A minibinder against a putative N-acetyltransferase from Galdieria

Target sequence: MLDDTTLIIKSIPFSNKEIKVFFKRNTILDIKDLILLYKSVGWQKNSVNKLQKLTKNNLLISCFLELSTVKLNLIGFVLASSDCEYYSIIWDLMINPKFQNLGLGTELISLIINEIKKMEINNIILFADDEVINFYKKLGFVIEPNKTKVLFLSN

Starting binder sequence: SARLYDLGPPPEGSESSGPPTPERLEPWADILERMDDEIESPDRSPSEKEAIAAARAQFIAYIEAAKRR

A model of the two together, with the target as the first chain:
Amino acid sequence: MLDDTTLIIKSIPFSNKEIKVFFKRNTILDIKDLILLYKSVGWQKNSVNKLQKLTKNNLLISCFLELSTVKLNLIGFVLASSDCEYYSIIWDLMINPKFQNLGLGTELISLIINEIKKMEINNIILFADDEVINFYKKLGFVIEPNKTKVLFLSN
Amino acid sequence: SARLYDLGPPPEGSESSGPPTPERLEPWADILERMDDEIESPDRSPSEKEAIAAARAQFIAYIEAAKRR
Repeated sequence: MLDDTTLIIKSIPFSNKEIKVFFKRNTILDIKDLILLYKSVGWQKNSVNKLQKLTKNNLLISCFLELSTVKLNLIGFVLASSDCEYYSIIWDLMINPKFQNLGLGTELISLIINEIKKMEINNIILFADDEVINFYKKLGFVIEPNKTKVLFLSN
Repeated sequence: SARLYDLGPPPEGSESSGPPTPERLEPWADILERMDDEIESPDRSPSEKEAIAAARAQFIAYIEAAKRR
């Protein structure tokens, strides 16, 4: 389903067929669907008010599975907070476990990095546990050399 | 509330085509609030919470230093 929020469309092999997925920037989300996505990855974010604020005030990239010509299913999400000048922080990279290992997470992170760079923001930060750190290293992120401390130079 | 020092307005077209609205005075306030939420979140490991708290402290120091300019 193409509209003005659609960034790219991909057809991907899945279970002996092809699935069609839409990647969208700042599209309006059903908060119930977002709660279900958080739950699918084992996270406990279920406050409607907090999620509404989160999705209104930040840059979002969403991934949708096309179920029919008129129905999309939210299967992936990533978000960035920003001071709109110097720093962006990437939060909540998620892919529904049924659709993991298909390159969708890589695409989400690549898309949001590109959008942040279009805003001319120089510093992109995220927080990651050991289990996923190699994924981000392959994308060019570096671990802070001082035992995960973030250092900033004022001026 | 905390004001962000020397950060300038948002990039052109990020919020509106006009001047920044008065209600978006402190982008850092939203960032710091999100960090506080994550530090208390059951979804974050102790290691992640420590990293987020350290980054938060460094951002506060950066903001304070920028104010002294």

The target is a putative N-acetyltransferase from Galdieria, or possibly one domain of it. The binder has 69 residues, so higher numbers always denote target residues, and lower-numbered target residues are identified as such. All structures and outcomes here are computational predictions, not experimental measurements.

The site combines exposed nonpolar side chains (Y87, I89, W91, I125, F127) with acids (D83, D92, D129) and the target's lysines K45, K50 and K53. The binder's first helix lies across S82, D83 and W91, its second covers F127, and the connecting loop meets the target's W43 and Q44. Each design is made from the best one so far, the reference, and compared with it.

D37S+D43Y+A65V ranks worse than the starting binder. Two salt bridges disappear, from D37 in the first helix to the target's K50 and from D43 in the connecting loop to the target's K45. Tyrosine keeps the contacts with the target's W43 and Q44, and position 65 makes none either way. Lost charge pairing is a plausible cause, although the pose also shifts.

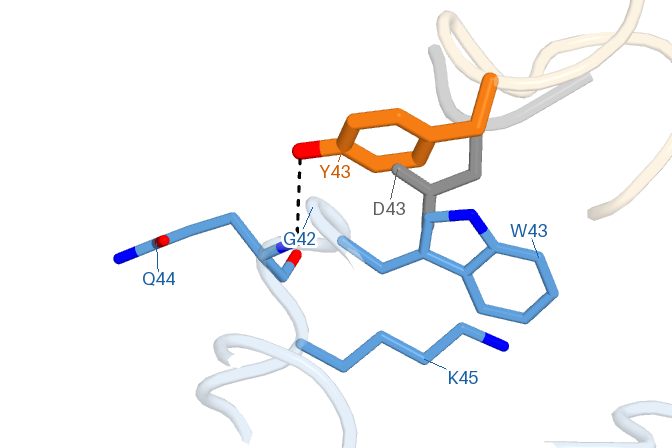
D43Y beside the target's G42, W43, Q44 and K45, with the old side chain gray, the new one orange and target residues blue. Only one of the repeated predictions is pictured each time, with dashes for its possible hydrogen bonds; only those that persist from model to model count as bonds in the text.

With R24D alone, predicted affinity decreases. Neither side chain at this first-helix position holds a steady contact, but the binder shifts and P27 leaves D83. An acid may be unwelcome near the acidic D83 and E85, though no direct contact shows this.

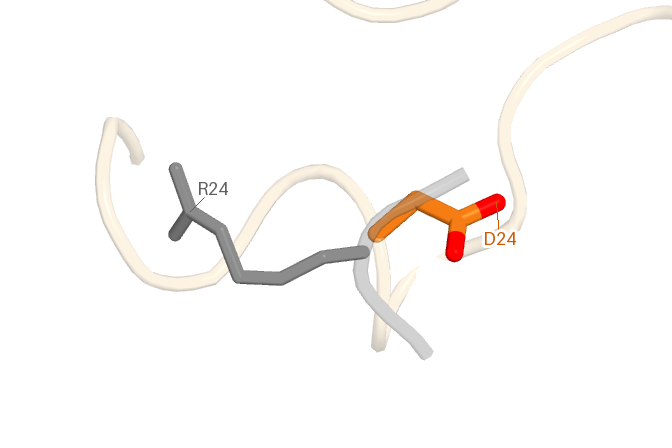
R24D, with the old binder laid onto the new pose and no target residue close enough to draw.

E48V is superior by the score and becomes the reference. In the second helix, E48 presses against D129, placing two negative charges together. Valine keeps the packing without the repulsion, which probably explains the gain. The pose adjusts as well, bringing Y5 onto E144.

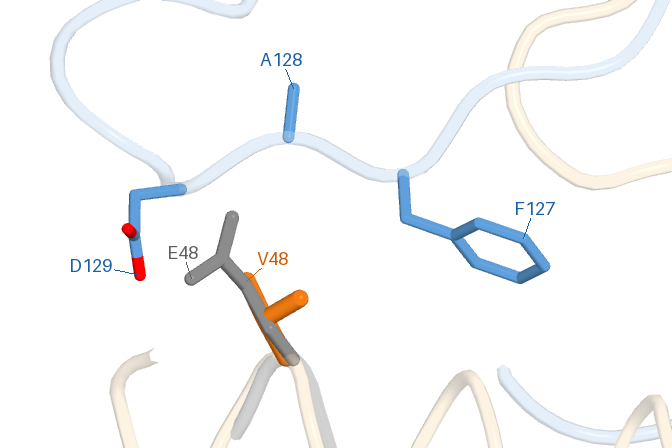
E48V with the target's F127, A128 and D129.

G8P+D30G+A51Q leaves predicted affinity about the same, so the reference stands. In the long N-terminal loop, proline retains glycine's backbone hydrogen bond to Y87 and adds packing on Y87 and N123. Q51 lies against F127, which alanine only grazes, and bonds to the A128 backbone. G30, however, forfeits a salt bridge to the target's K53, so gains and losses may cancel.

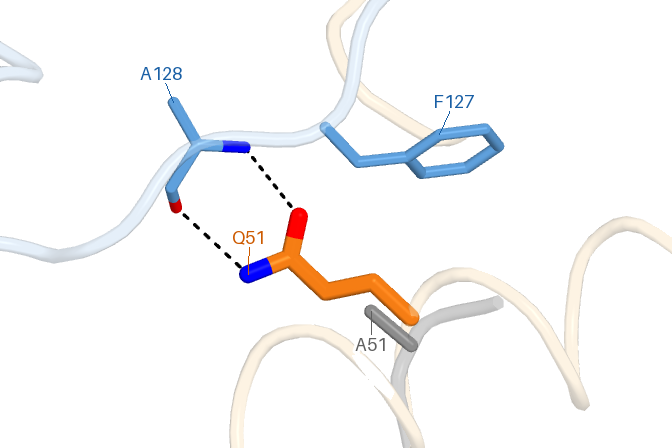
A51Q with the target's F127 and A128.

P9G+W28N+S41H ranks far worse, and the model cannot place the binder reliably. In the reference, W28 of the first helix rests on D83 and Y87, while the loop residues P9 and S41 make little or no contact. Replacing a large ring with a small amide may remove needed packing, but the other edits could also contribute.

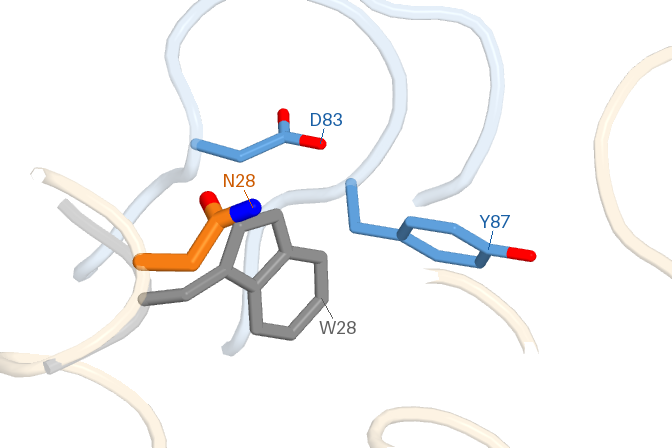
W28N with the target's D83 and Y87.

For S14N+I31L+A65F, the modelled interaction gets much weaker. Leucine in the first helix actually reaches further than isoleucine, adding S81 and I89 to S82. Meanwhile loop position 14 leaves Y86, D30 loses the target's K53, and F65 finds no partner. These changes do not clearly account for so large a drop.

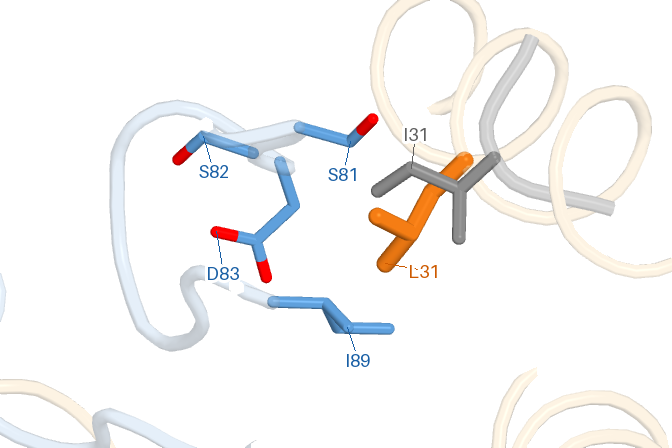
I31L with the target's S81, S82, D83 and I89.

L7D+S14G+S16E+D30N is inferior by the score. L7 packs against Y87 and bonds to it through the backbone, whereas aspartate, poorly suited to covering a ring, does neither. G14 gives up Y86, and E16 gains nothing. Salt bridges to the target's K53 and K50 also go, so both the N-terminal loop and the first helix lose attachments.

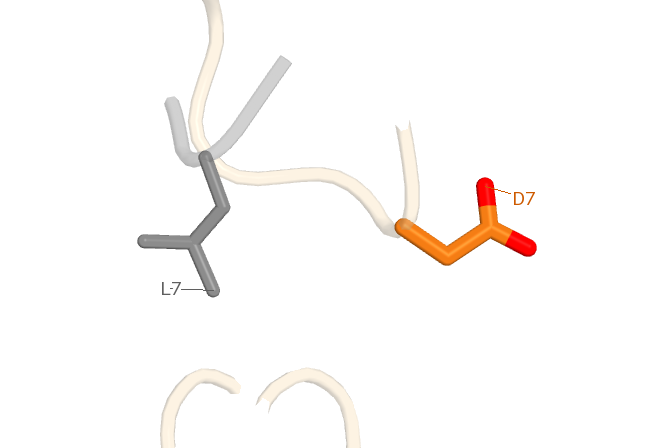
L7D, with the old binder laid onto the new pose and no target residue within drawing range.

Predicted affinity is lower for L4W+P11T+S17L+F59M. L4 sits against L126, F141 and I143 and forms a backbone hydrogen bond with V142; tryptophan moves to Y87 and I125 instead. T11 loses proline's light contacts, while L17 reaches Y87. In the second helix, methionine fails to replace the packing of F59 on Y87 and I89. The new contacts seem not to repay those lost.

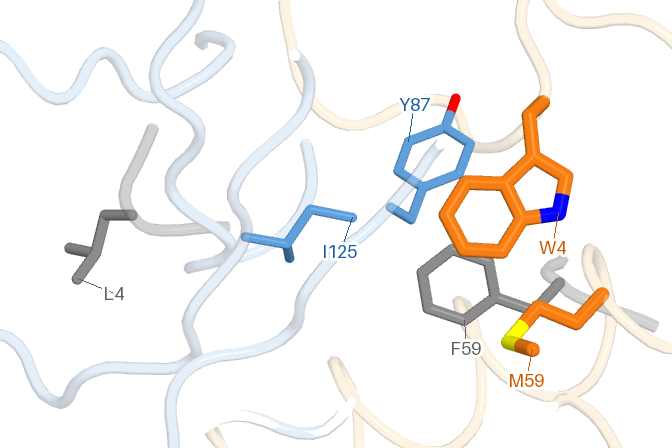
L4W and F59M with the target's Y87 and I125, the old binder laid onto the new pose.

S17R on its own ranks about level with the reference and is not kept. Arginine forms a salt bridge with E85 where serine has no steady partner. A charge pair on a loop may gain little once the costs of shedding water and fixing a flexible side chain are paid.

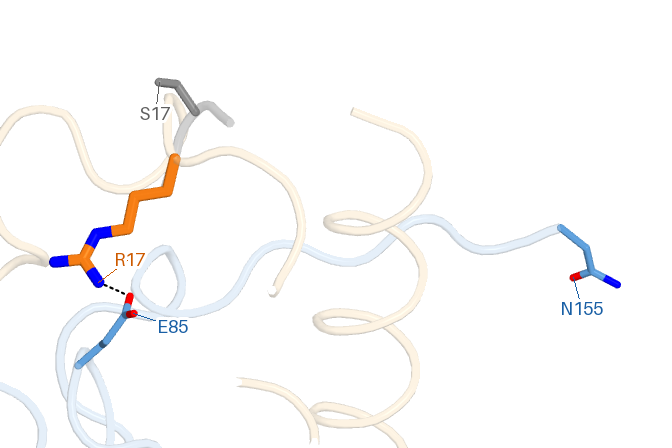
S17R with the target's E85 and N155.

D6K+L7M+R24V likewise brings no clear change in predicted affinity. Position 6 stays against E144, and M7 trades Y87 for the nonpolar group I125, V150 and F152. R24, which pairs with E85 in the current reference, gives way to a valine touching D83, E85 and Y86. That salt bridge thus appears replaceable, at least alongside these edits.

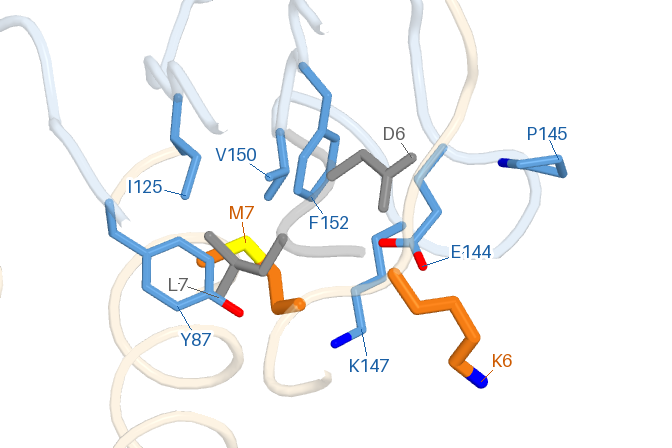
L7M and D6K with the target's Y87, I125, E144, P145, K147, V150 and F152.

With W28M+F59Y+Y62R, predicted affinity increases, and this design becomes the reference. Y59 keeps a ring on Y87 and adds a hydrogen bond to D83, something phenylalanine's side chain cannot do. Further along the second helix, R62 bonds to Y87, where tyrosine only brushes Y86. M28 settles on E85 and Y86 in place of tryptophan's D83 and Y87. The new hydrogen bonds may drive the gain, but no edit is isolated. It comes despite D30 losing the target's K53.

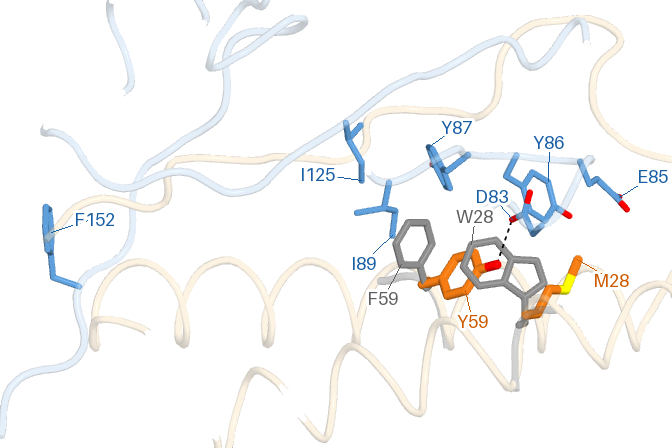
F59Y and W28M with the target's D83, E85, Y86, Y87, I89, I125 and F152.

E15Y+D43V+Y59L ranks far worse. Leucine loses both contacts of Y59, and the bond from R62 to Y87 goes too. V43 loses aspartate's hydrogen bond to the backbone of the target's Q44, its neighbor R44 parts from D92, and position 15 slips off Y86. Several polar anchors fail together, which probably explains the size of the loss.

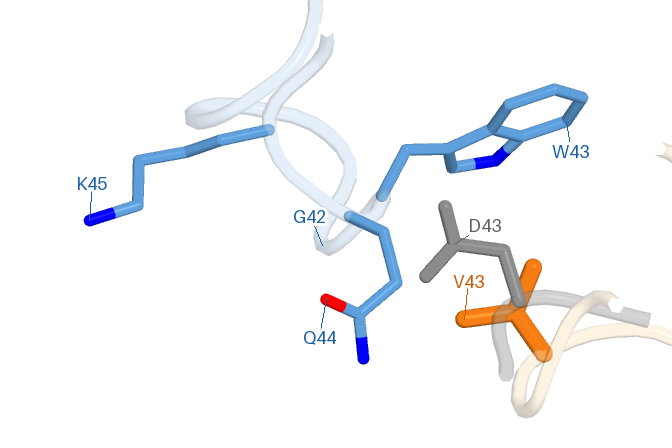
D43V with the target's G42, W43, Q44 and K45.

Predicted affinity is much lower with A2K+E15V+V48A+A66S, and the binder adopts a different pose. Valine at 48 covers A128 and D129, but alanine scarcely reaches D129, suggesting that this position needs some bulk. Positions 15 and 66 both lose touch with Y86, and position 2 remains free. The blame cannot be divided among them.

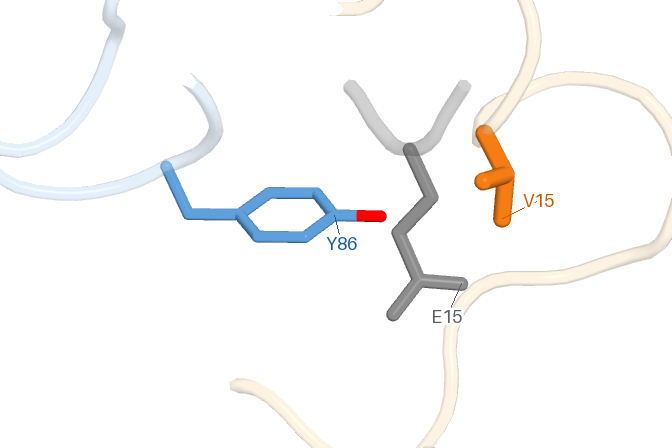
E15V with the target's Y86, the old binder laid onto the new pose.

The modelled interaction gets weaker with Y5P+R24H+R44Q. Y5 lies on F127 and bonds to the A128 backbone, while proline touches only E144. H24 reduces the salt bridge with E85 to a hydrogen bond, and Q44 in the binder's connecting loop abandons the bridge to D92. Contacts gained elsewhere, including L7 on F152, apparently do not compensate.

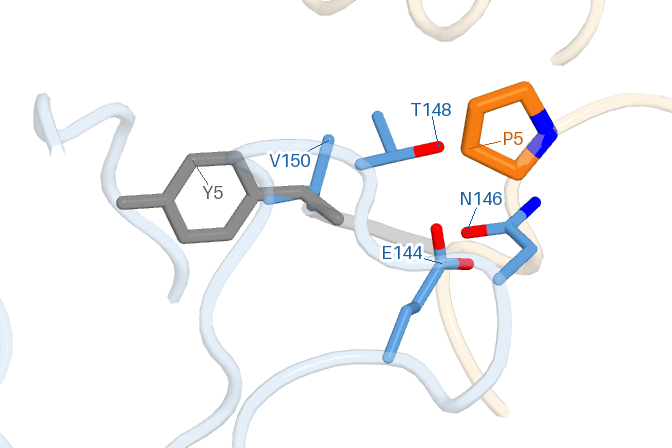
Y5P with the target's E144, N146, T148 and V150, the old binder laid onto the new pose.

The single edit R34H is inferior by the score. From the first helix, arginine lies against W91 and pairs with D92, despite the nearby positive charge of the target's K45. Histidine packs on W91 and the target's L54 and even hydrogen-bonds to W91, but it is shorter and mostly neutral. The salt bridge seems to be worth more than these replacements.

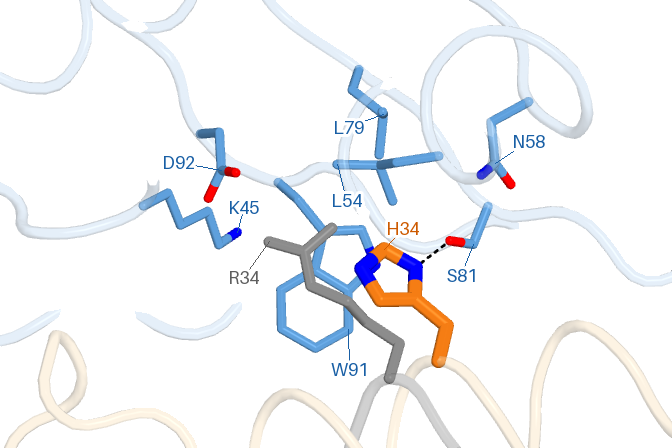
R34H with the target's K45, L54, N58, L79, S81, W91 and D92.

Y5F+D6L+D43E+R44E ranks far worse, with no dependable pose. R44E puts an acid where arginine pairs with D92, making repulsion a likely contributor. Y5F removes the hydroxyl from a residue bonded to the A128 backbone, and D43E lengthens the side chain beside the target's W43 and Q44. D6 has only a marginal contact with P145 to lose.

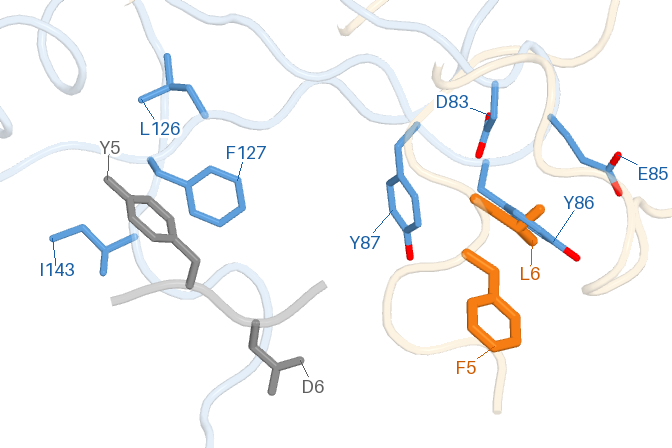
D6L and Y5F laid onto the earlier design's pose, with the target's D83, E85, Y86, Y87, L126, F127 and I143.

G8P+S14A+S17R+P27L is superior by the score and takes over as the reference. Where glycine now only skims Y87, P8 bonds to it through the backbone and packs on I125 and F152, perhaps also stiffening the loop. L27 extends the first helix's contact from D83 to C84, and R24 gains packing and a backbone hydrogen bond there. A14 and R17 hardly touch the target. Since G8P and S17R each appear earlier without net benefit, the gain may depend on L27 or on the combination.

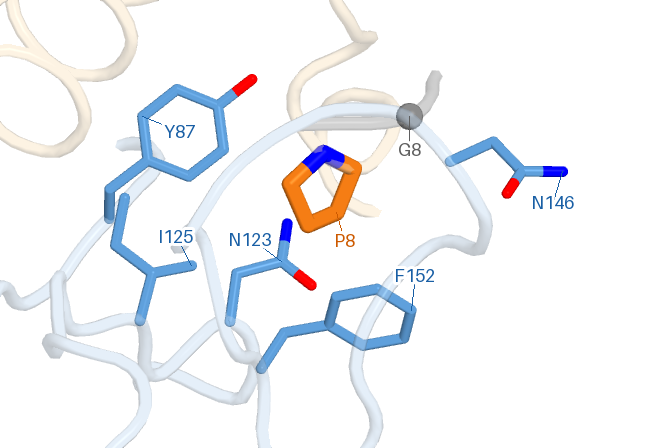
G8P with the target's Y87, N123, I125, N146 and F152.

Predicted affinity decreases sharply with L4F+L7V+M28L+V48T. L28 keeps D83 but not methionine's contact with E85, while P20 loses E85 and R24 loses C84. T48 exchanges valine's packing on D129 and K149 for a hydrogen bond to D129. V7 stays on Y87, and position 4 remains marginal. Lost packing at either helix could be responsible, and the added hydrogen bonds do not rescue it.

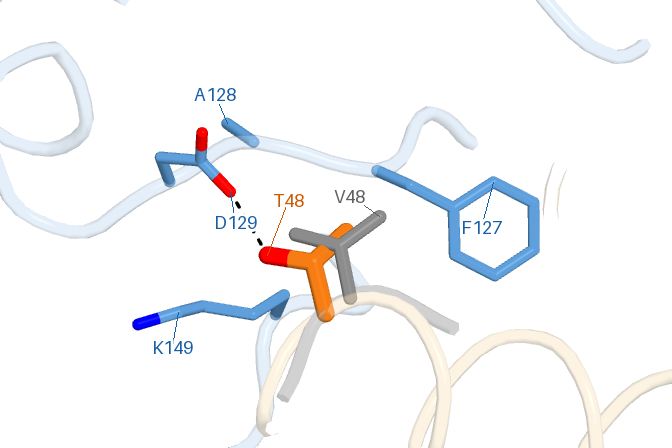
V48T with the target's F127, A128, D129 and K149.

P8L+D43E+R69I ranks worse. Leucine reproduces the contacts of P8, though without its rigidity. E43 touches the target's W43 and K45 but loses the backbone hydrogen bond to the target's Q44. At the binder's C-terminus, isoleucine gives up arginine's salt bridge to E85 and hydrogen bond to Y86. These polar losses are the likeliest explanation.

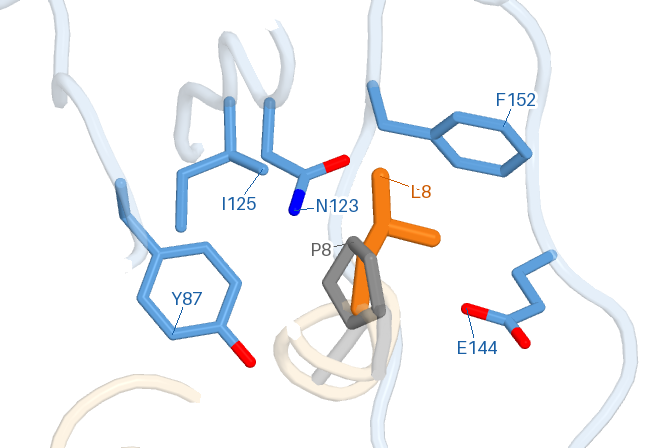
P8L with the target's Y87, N123, I125, E144 and F152.

The best design overall therefore carries E48V, W28M+F59Y+Y62R and G8P+S14A+S17R+P27L. It ranks far better than the starting binder, and the model is confident of its interface.

Final binder sequence: SARLYDLPPPPEGAESRGPPTPERLELMADILERMDDEIESPDRSPSVKEAIAAARAQYIARIEAAKRR

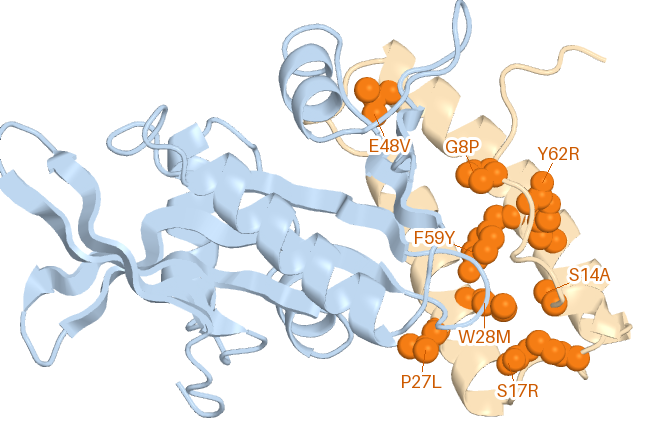
The whole final complex, with the target pale blue, the binder pale orange and side chains that differ from the start as orange spheres.

The predictions favor a binder that covers the target's nonpolar patches and supplies partners for the acids around them. The firmest evidence comes from single edits: valine is preferred to glutamate at 48 beside D129, arginine to histidine at 34 beside W91 and D92, and arginine to aspartate at 24. Combined edits suggest keeping tyrosine at 59 for D83 and Y87, aspartate at 43 for the target's W43 and Q44, and arginine at 44, 62 and 69 for D92, Y87 and E85 respectively. In the best model, nonpolar packing comes from L7 and P8 on Y87, I125 and F152, from L27, M28 and I31 along S81 to E85, from M35 on W91, and from I52 and A55 on F127.

The predictions argue against acids at 24 and 48 and, more tentatively, against acids at 7 and 44, asparagine at 28, alanine or threonine at 48, and nonaromatic residues at 59. An extra contact is not enough in itself, as the salt bridge from position 17 shows. The favored designs add packing and hydrogen bonds while preserving the anchors around W91, D92 and Y87.